Interviewer: What surface does this minibinder cover?

Designer: A patch of strands, loops and a helix on a Bet v I/Major latex protein domain-containing protein. All structures and outcomes here are computed predictions, with no assay behind them.

Interviewer: The target sequence is: MALTGKLSVEVTLQTPAAKYFNIFITQFHKFQNICERIHEAKMHEGDNWHVPHSVKNWTLIVDGKPIKLKEKIEAIDKENKSVTYNFFDGDISKNYKVFKVFLQVFEKSDGGASIKFTIEYEKISENVEAPYGFLEFFEKSAKDIDSHLLKA

The starting binder, our current lead, is: MSKAEIQQEFVELAQSHLPILRRHAADPDGRAAILAAYQDFKRRFDELQERTGGVEVDSSEFIAAVLALRRIAREAQ

Predicted starting complex, target first:
Amino acid sequence: MALTGKLSVEVTLQTPAAKYFNIFITQFHKFQNICERIHEAKMHEGDNWHVPHSVKNWTLIVDGKPIKLKEKIEAIDKENKSVTYNFFDGDISKNYKVFKVFLQVFEKSDGGASIKFTIEYEKISENVEAPYGFLEFFEKSAKDIDSHLLKA
Amino acid sequence: MSKAEIQQEFVELAQSHLPILRRHAADPDGRAAILAAYQDFKRRFDELQERTGGVEVDSSEFIAAVLALRRIAREAQ
């Protein structure tokens, strides 16, 4: 029975790719005010939300339940519009030894964009479900961000 | 097997379980059968992922199907 896996979801956006990606690298601290399923975000270690090694505490709603976790940026690639995150501690460590999240924003020919979230995970045991709930969370949050940016 | 063929196997796995769960959801006594069919899906997903070497599952059809399965299973609990 496999403990490791890799799942992704891609979400179509109306906001242009550069504008959409920019919110992740300049306004990540505002997501609790933008996304219905993000109830709290606060700095744990460091004072800059948008750099590698800054560590944040999050309270997210996944499968209708609040969960708490820490997140750290591992890499930002502005040219390719991607970010790699590590989720750890809290409710993450109850189920997963490894939980890495990679996002990338792509341009579309119609002037809009898409964002792809990829989860690379290792379960603590075979009884743990693959992180489908997080894919749903990312899909919903991506749409909330898109709606926010379209109103601006 | 090609990456596209592997993706199609995941899609078929999830999509083949949907009518099973939906049939039992229409049955007022179907709760146990829904939960058992969902557990069968989860076991087969893990087996397929092992068999395919942990390849990334990136099909929008798969994700849509699995989210529909999970909704039915959640409502049965």
């Amino acid at each position: 029975m496999a403990l490791t896996g890799k799942l992704s979801v891609e979400v179509t956006l109306q906001t242009p790719a550069a504008k959409y990606f920019n919110i992740f690298i300049t306004q990540f601290h505002k997501f609790q005010n933008i996304c219905e399923r993000i109830h709290e975000a606060k700095m744990h270690e460091g004072d800059n939300w948008h750099v590698p090694h800054s560590v944040k505490n999050w309270t997210l709603i996944v499968d209708g339940k609040p969960i708490k976790l820490k997140e750290k940026i591992e890499a930002i690639d502005k040219e390719n519009k991607s970010v790699t995150y590590n989720f750890f501690d809290g409710d993450i460590s109850k189920n997963y030894k490894v939980f890495k999240v990679f996002l990338q924003v792509f341009e579309k020919s119609d002037g809009g964009a898409s964002i792809k979230f990829t989860i690379e995970y290792e379960k603590i045991s075979e009884n743990v479900e693959a992180p489908y709930g997080f894919l749903e969370f990312f899909e919903k949050s991506a749409k909330d961000i898109d709606s926010h940016l379209l109103k601006a | 097997m090609s990456k596209a063929e592997i993706q199609q196997e995941f899609v078929e796995l999830a999509q083949s379980h949907l009518p099973i769960l939906r049939r039992h959801a229409a049955d007022p006594d179907g709760r146990a059968a829904i939960l058992a069919a969902y557990q069968d899906f989860k076991r087969r997903f893990d087996e397929l992922q092992e068999r395919t070497g942990g390849v990334e599952v990136d099909s929008s059809e798969f994700i849509a199907a699995v989210l529909a399965l999970r909704r039915i299973a959640r409502e049965a609990q």

What does Y38→E + V57→Q do?

Designer: Binder Y38 hydrogen-bonds to target E129, while V57, in a loop, pairs its backbone with target K6 and S8 and rests against L7. Predicted affinity is far lower. Q57 keeps those contacts, but E38 loses target E129. Charge repulsion is plausible, though either mutation could be responsible.

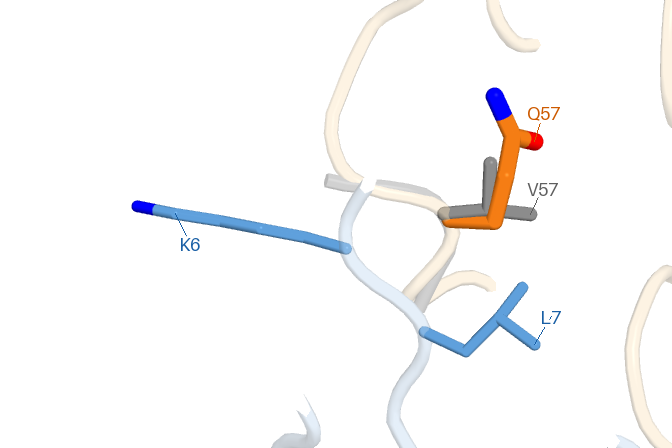
V57→Q beside target K6 and L7, with the old side chain gray, the new orange and target residues blue. In every panel, a dashed line is a polar contact in that particular model; the discussion ignores those that don't recur across predictions.

Interviewer: And Q39→R?

Designer: Q39, in helix 2, has no stable target contact. Predicted binding is unchanged, probably because arginine finds no partner either.

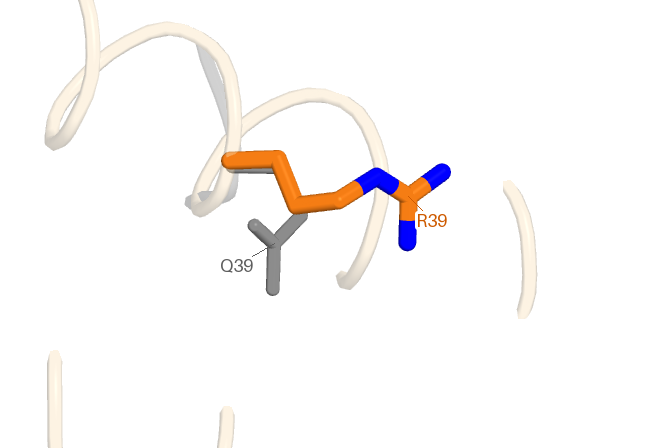
Q39→R, with no target residue near enough to draw.

Interviewer: What about E47→I + L67→R?

Designer: E47 in helix 2 grazes target M1, and L67 in helix 3 lies against target E136. The design ranks about the same. I47 loses contact, and binder R67 and R70 form salt bridges with target E139 and E136, respectively. Binder I63 slips off target L135, perhaps offsetting them.

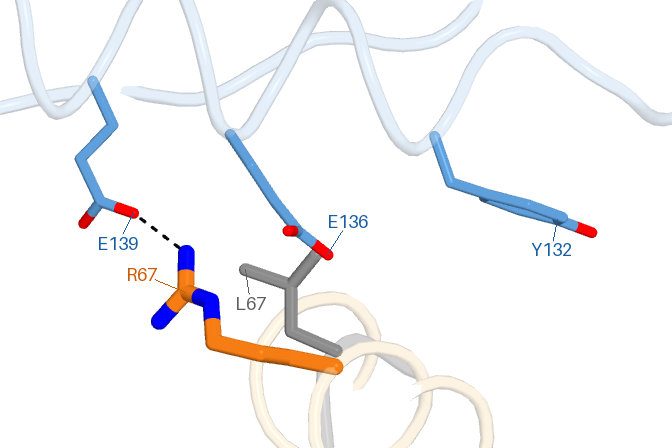
L67→R with target Y132, E136 and E139.

Interviewer: How does V66→I fare?

Designer: V66, in helix 3, sits against target Y132. The variant ranks worse. Isoleucine meets the same ring, so its extra bulk may fit poorly.

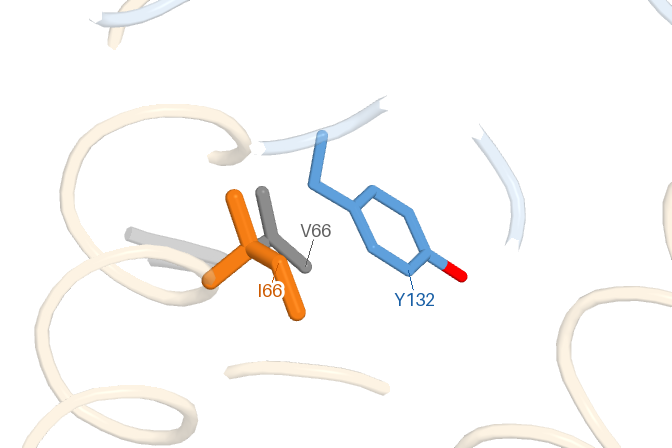
V66→I beside target Y132.

Interviewer: And Y38→H?

Designer: The tyrosine, in helix 2, lies along target E129 and hydrogen-bonds to it. Predicted affinity holds steady. Histidine only brushes E129, suggesting that this bond is not essential.

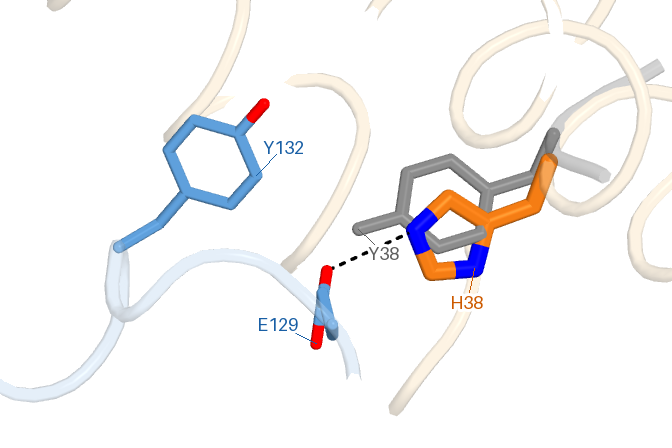
Y38→H with target E129 and Y132.

Interviewer: What follows from Q49→Y + L67→P?

Designer: Q49, in helix 2, hydrogen-bonds to target Y121, and L67 touches target E136. The predicted loss is large. No reliable binding arrangement emerges. Proline probably disrupts helix 3, though tyrosine may also crowd the interface.

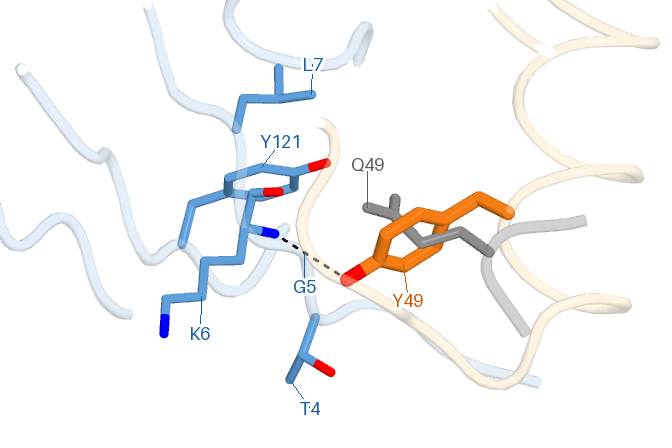
Q49→Y with target T4, G5, K6, L7 and Y121.

Interviewer: And Y38→F + R74→F?

Designer: Y38 bonds to target E129, and R74, in helix 3, leans on target D63. Predicted binding is reduced. F38 keeps contact without the hydrogen bond, F74 merely skims target D63 and K65, and binder K42 gains a salt bridge to target E129. These acidic loops may prefer polar partners.

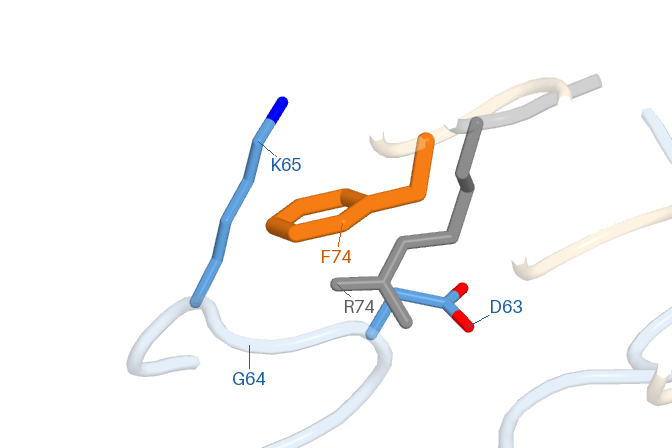
R74→F near target D63, G64 and K65.

Interviewer: What of Q49→L + V66→E?

Designer: Q49 bonds to target Y121, and V66 meets target Y132. This step ranks far worse. The binder cannot be placed with confidence. Losing a hydrogen bond, burying a charge against the ring, or both could explain it.

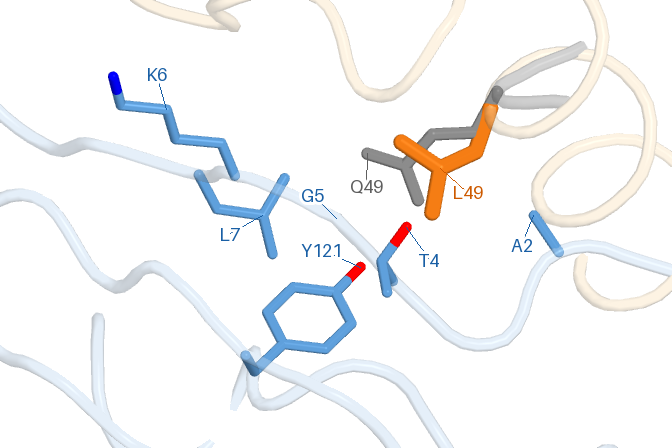
Q49→L, overlaid on the earlier design's pose, with target A2, T4, G5, K6, L7 and Y121.

Interviewer: How about L67→K + R74→K?

Designer: L67 contacts target E136, and R74 target D63. Predicted binding stays level. The lysines keep both contacts, and salt bridges form from binder K67 to target E139 and binder R70 to target E136. Extra exposed charge pairs seem to add little, perhaps because water competes for them.

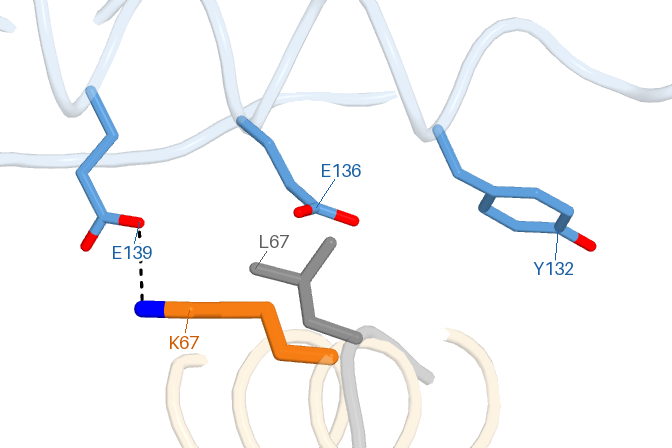
L67→K with target Y132, E136 and E139.

Interviewer: And F41→W + E47→K?

Designer: From helix 2, F41 lightly touches target Y132, and E47 target M1. The pair is predicted to diminish binding. W41 presses against target Y132, while K47 has no lasting contact. Tryptophan may crowd the site, but its effect is not isolated.

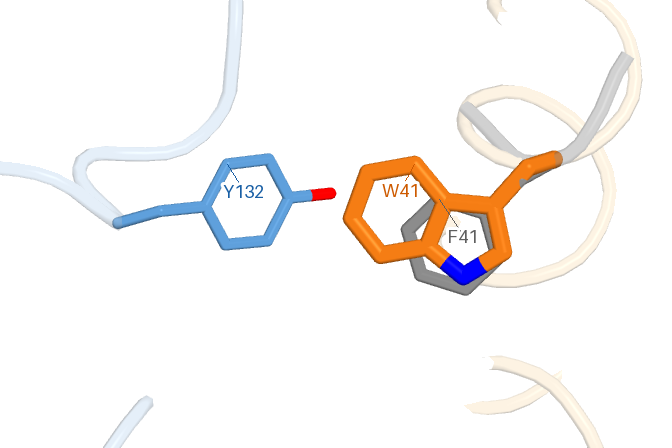
F41→W beside target Y132.

Interviewer: What does E56→Q + D58→E do?

Designer: Both loop residues form salt bridges with target K116, and E56 also contacts target K6 and hydrogen-bonds to S8. Predicted affinity is lower. Q56 bonds to target S8 and T118, and E58 retains its bridge. The new hydrogen bonds may not repay the charge lost at 56.

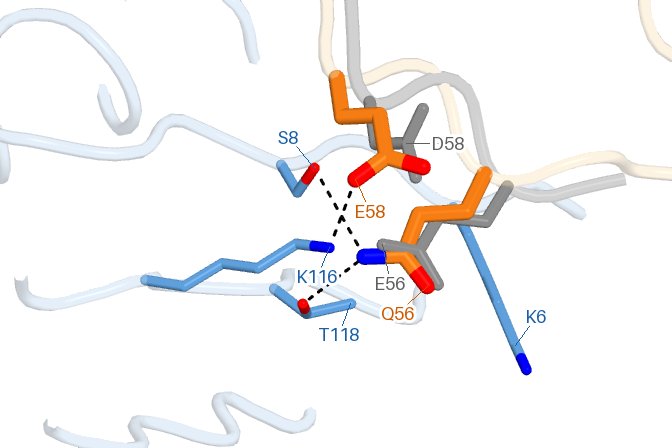
E56→Q + D58→E with target K6, S8, K116 and T118.

Interviewer: And K42→Q?

Designer: K42, in helix 2, rests against target E129. Predicted binding is improved, and this becomes the current lead. Glutamine hardly reaches E129, and binder I63 loosens from target L135, so the contacts do not explain the gain.

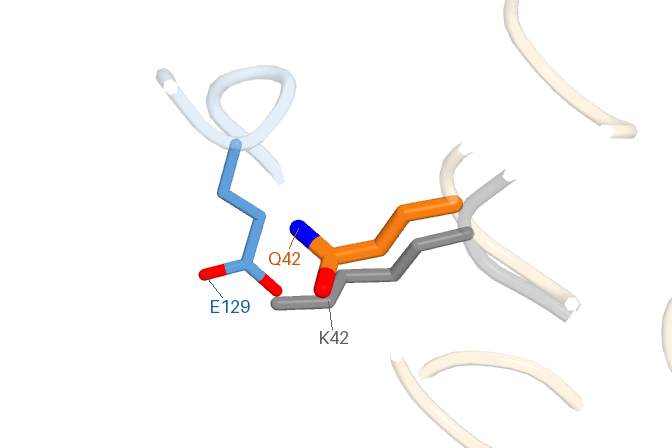
K42→Q beside target E129.

Interviewer: What about Y38→F + I72→V?

Designer: Y38 still bonds to target E129, while I72, in helix 3, has no regular target partner. The result is a predicted loss. F38 touches E129 without bonding, V72 stays off the interface, and binder I63 regains target L135. The missing hydroxyl is a suspect, but histidine is tolerated without that bond, so polarity may matter more, or V72 may contribute.

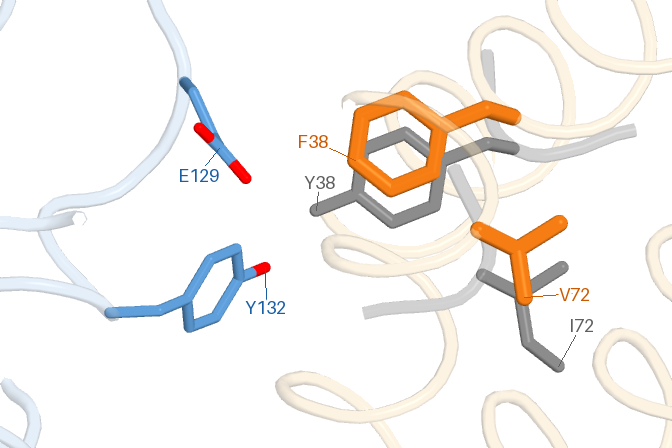
Y38→F + I72→V with target E129 and Y132.

Interviewer: How does E9→L + I63→L fare?

Designer: E9, in helix 1, is off the interface, and I63, in helix 3, grazes target S8 and L135. Predicted affinity is higher, and both mutations join the current lead. Binder L9 makes no stable contact, while L63 nestles against target V9 and L135. Better hydrophobic fit is the likely reason, though this step cannot apportion credit.

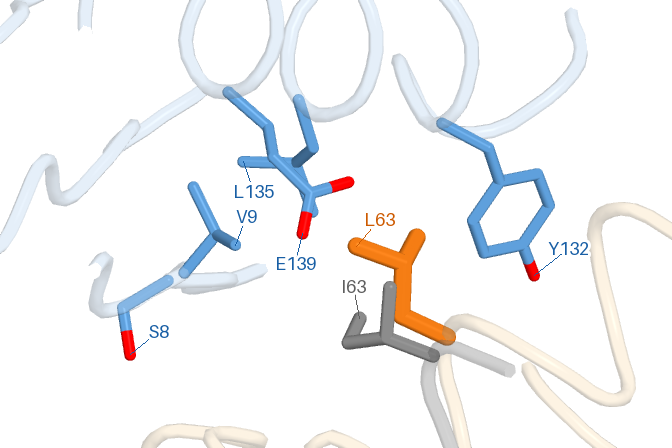
I63→L with target S8, V9, Y132, L135 and E139.

Interviewer: And R43→M?

Designer: R43, in helix 2, has no persistent target contact. The ranking is essentially unmoved. Methionine just reaches target M1, presumably too lightly to matter.

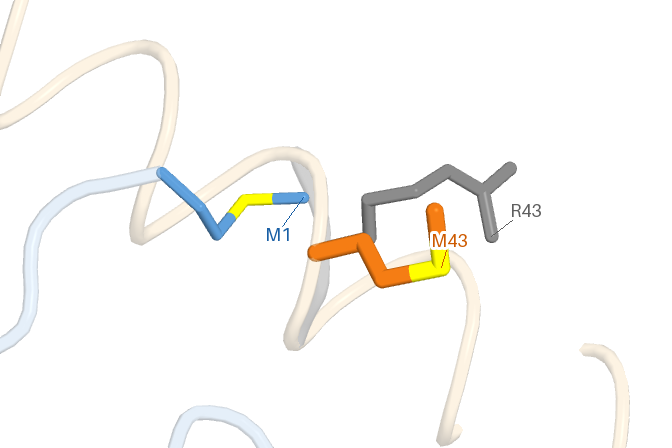
R43→M near target M1.

Interviewer: What of Q42→K + L63→V?

Designer: Q42 skims target E129, and L63 spans target V9 and L135. The design ranks worse. K42 settles back against target E129, and the shorter V63 reaches only target V9. Undoing the earlier gain and losing hydrophobic contact may both count.

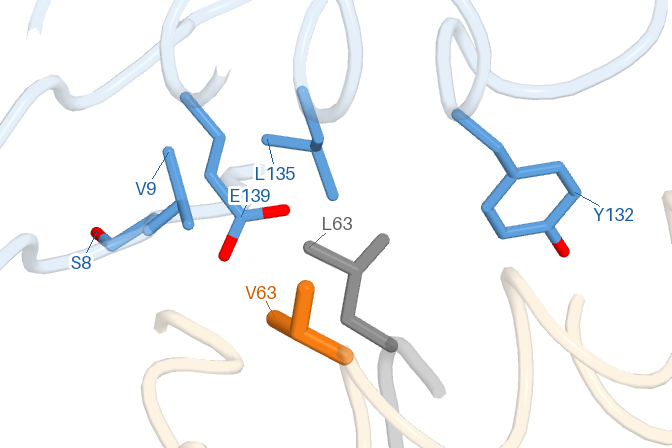
L63→V with target S8, V9, Y132, L135 and E139.

Interviewer: And E50→A?

Designer: E50, in helix 2, hydrogen-bonds to the backbone of target M1 and touches A2. Predicted binding is about the same. Alanine gives up both contacts, while binder Q49 gains a bond to the backbone of target K6. That may compensate, or the target's chain end may offer little.

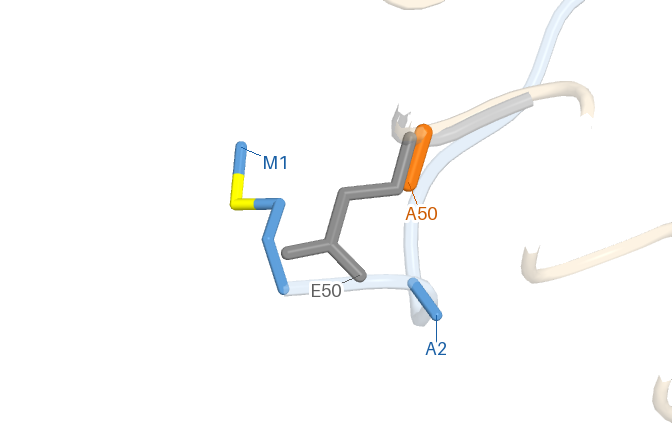
E50→A near target M1 and A2.

Interviewer: What does D58→N + A64→R do?

Designer: D58 now only brushes target S8 and K116, and A64, in helix 3, has no settled contact. The pair is predicted to boost binding and enters the current lead. N58 grazes target S8 and R64 finds no steady partner, so the contacts leave this unexplained.

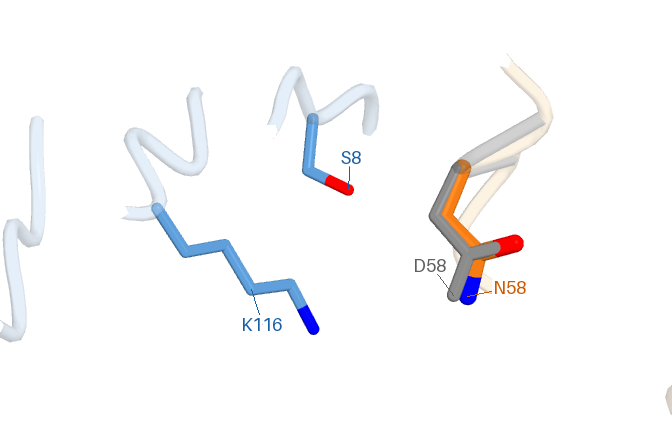
D58→N with target S8 and K116.

Interviewer: Which design ranks best overall?

Designer: The one carrying E9→L + K42→Q + D58→N + I63→L + A64→R. It ranks far better than the start, and its interface is predicted with confidence.

Its sequence is: MSKAEIQQLFVELAQSHLPILRRHAADPDGRAAILAAYQDFQRRFDELQERTGGVEVNSSEFLRAVLALRRIAREAQ

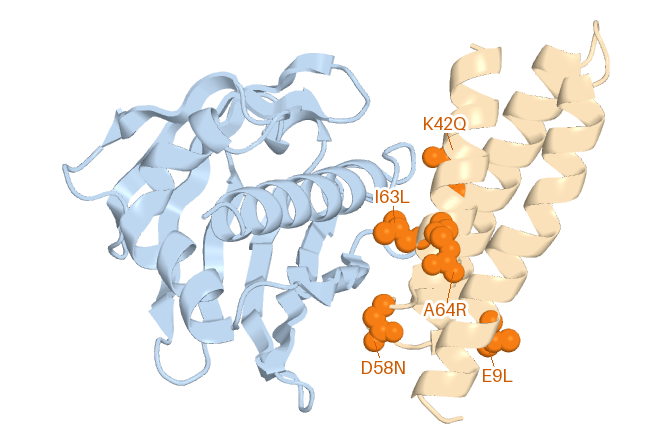
The final complex, with the target pale blue, the binder pale orange and side chains that differ from the start as orange spheres.

Interviewer: What does this target want from a binder?

Designer: The predictions favor a closely fitted hydrophobic center. Binder F41, F45, F62 and V66 surround target Y132, with valine preferred to isoleucine at 66, and leucine at 63 reaches both target V9 and L135. Alongside, binder V57 pairs its backbone with the target strand at K6 and S8.

Around that center they favor polar side chains: glutamate at 56 for target K6 and K116, glutamine at 49 for target Y121, tyrosine or histidine at 38 near target E129, and glutamine over lysine at 42. Binder D46 pairs with target K123, and R70 and R74 with target D63, though lysine appears acceptable at 74.

Extra salt bridges from position 67 bring no evident predicted gain. Proline in helix 3, acid at 38 or 66, phenylalanine at 38 and tryptophan at 41 look best avoided, although each is seen only alongside another mutation.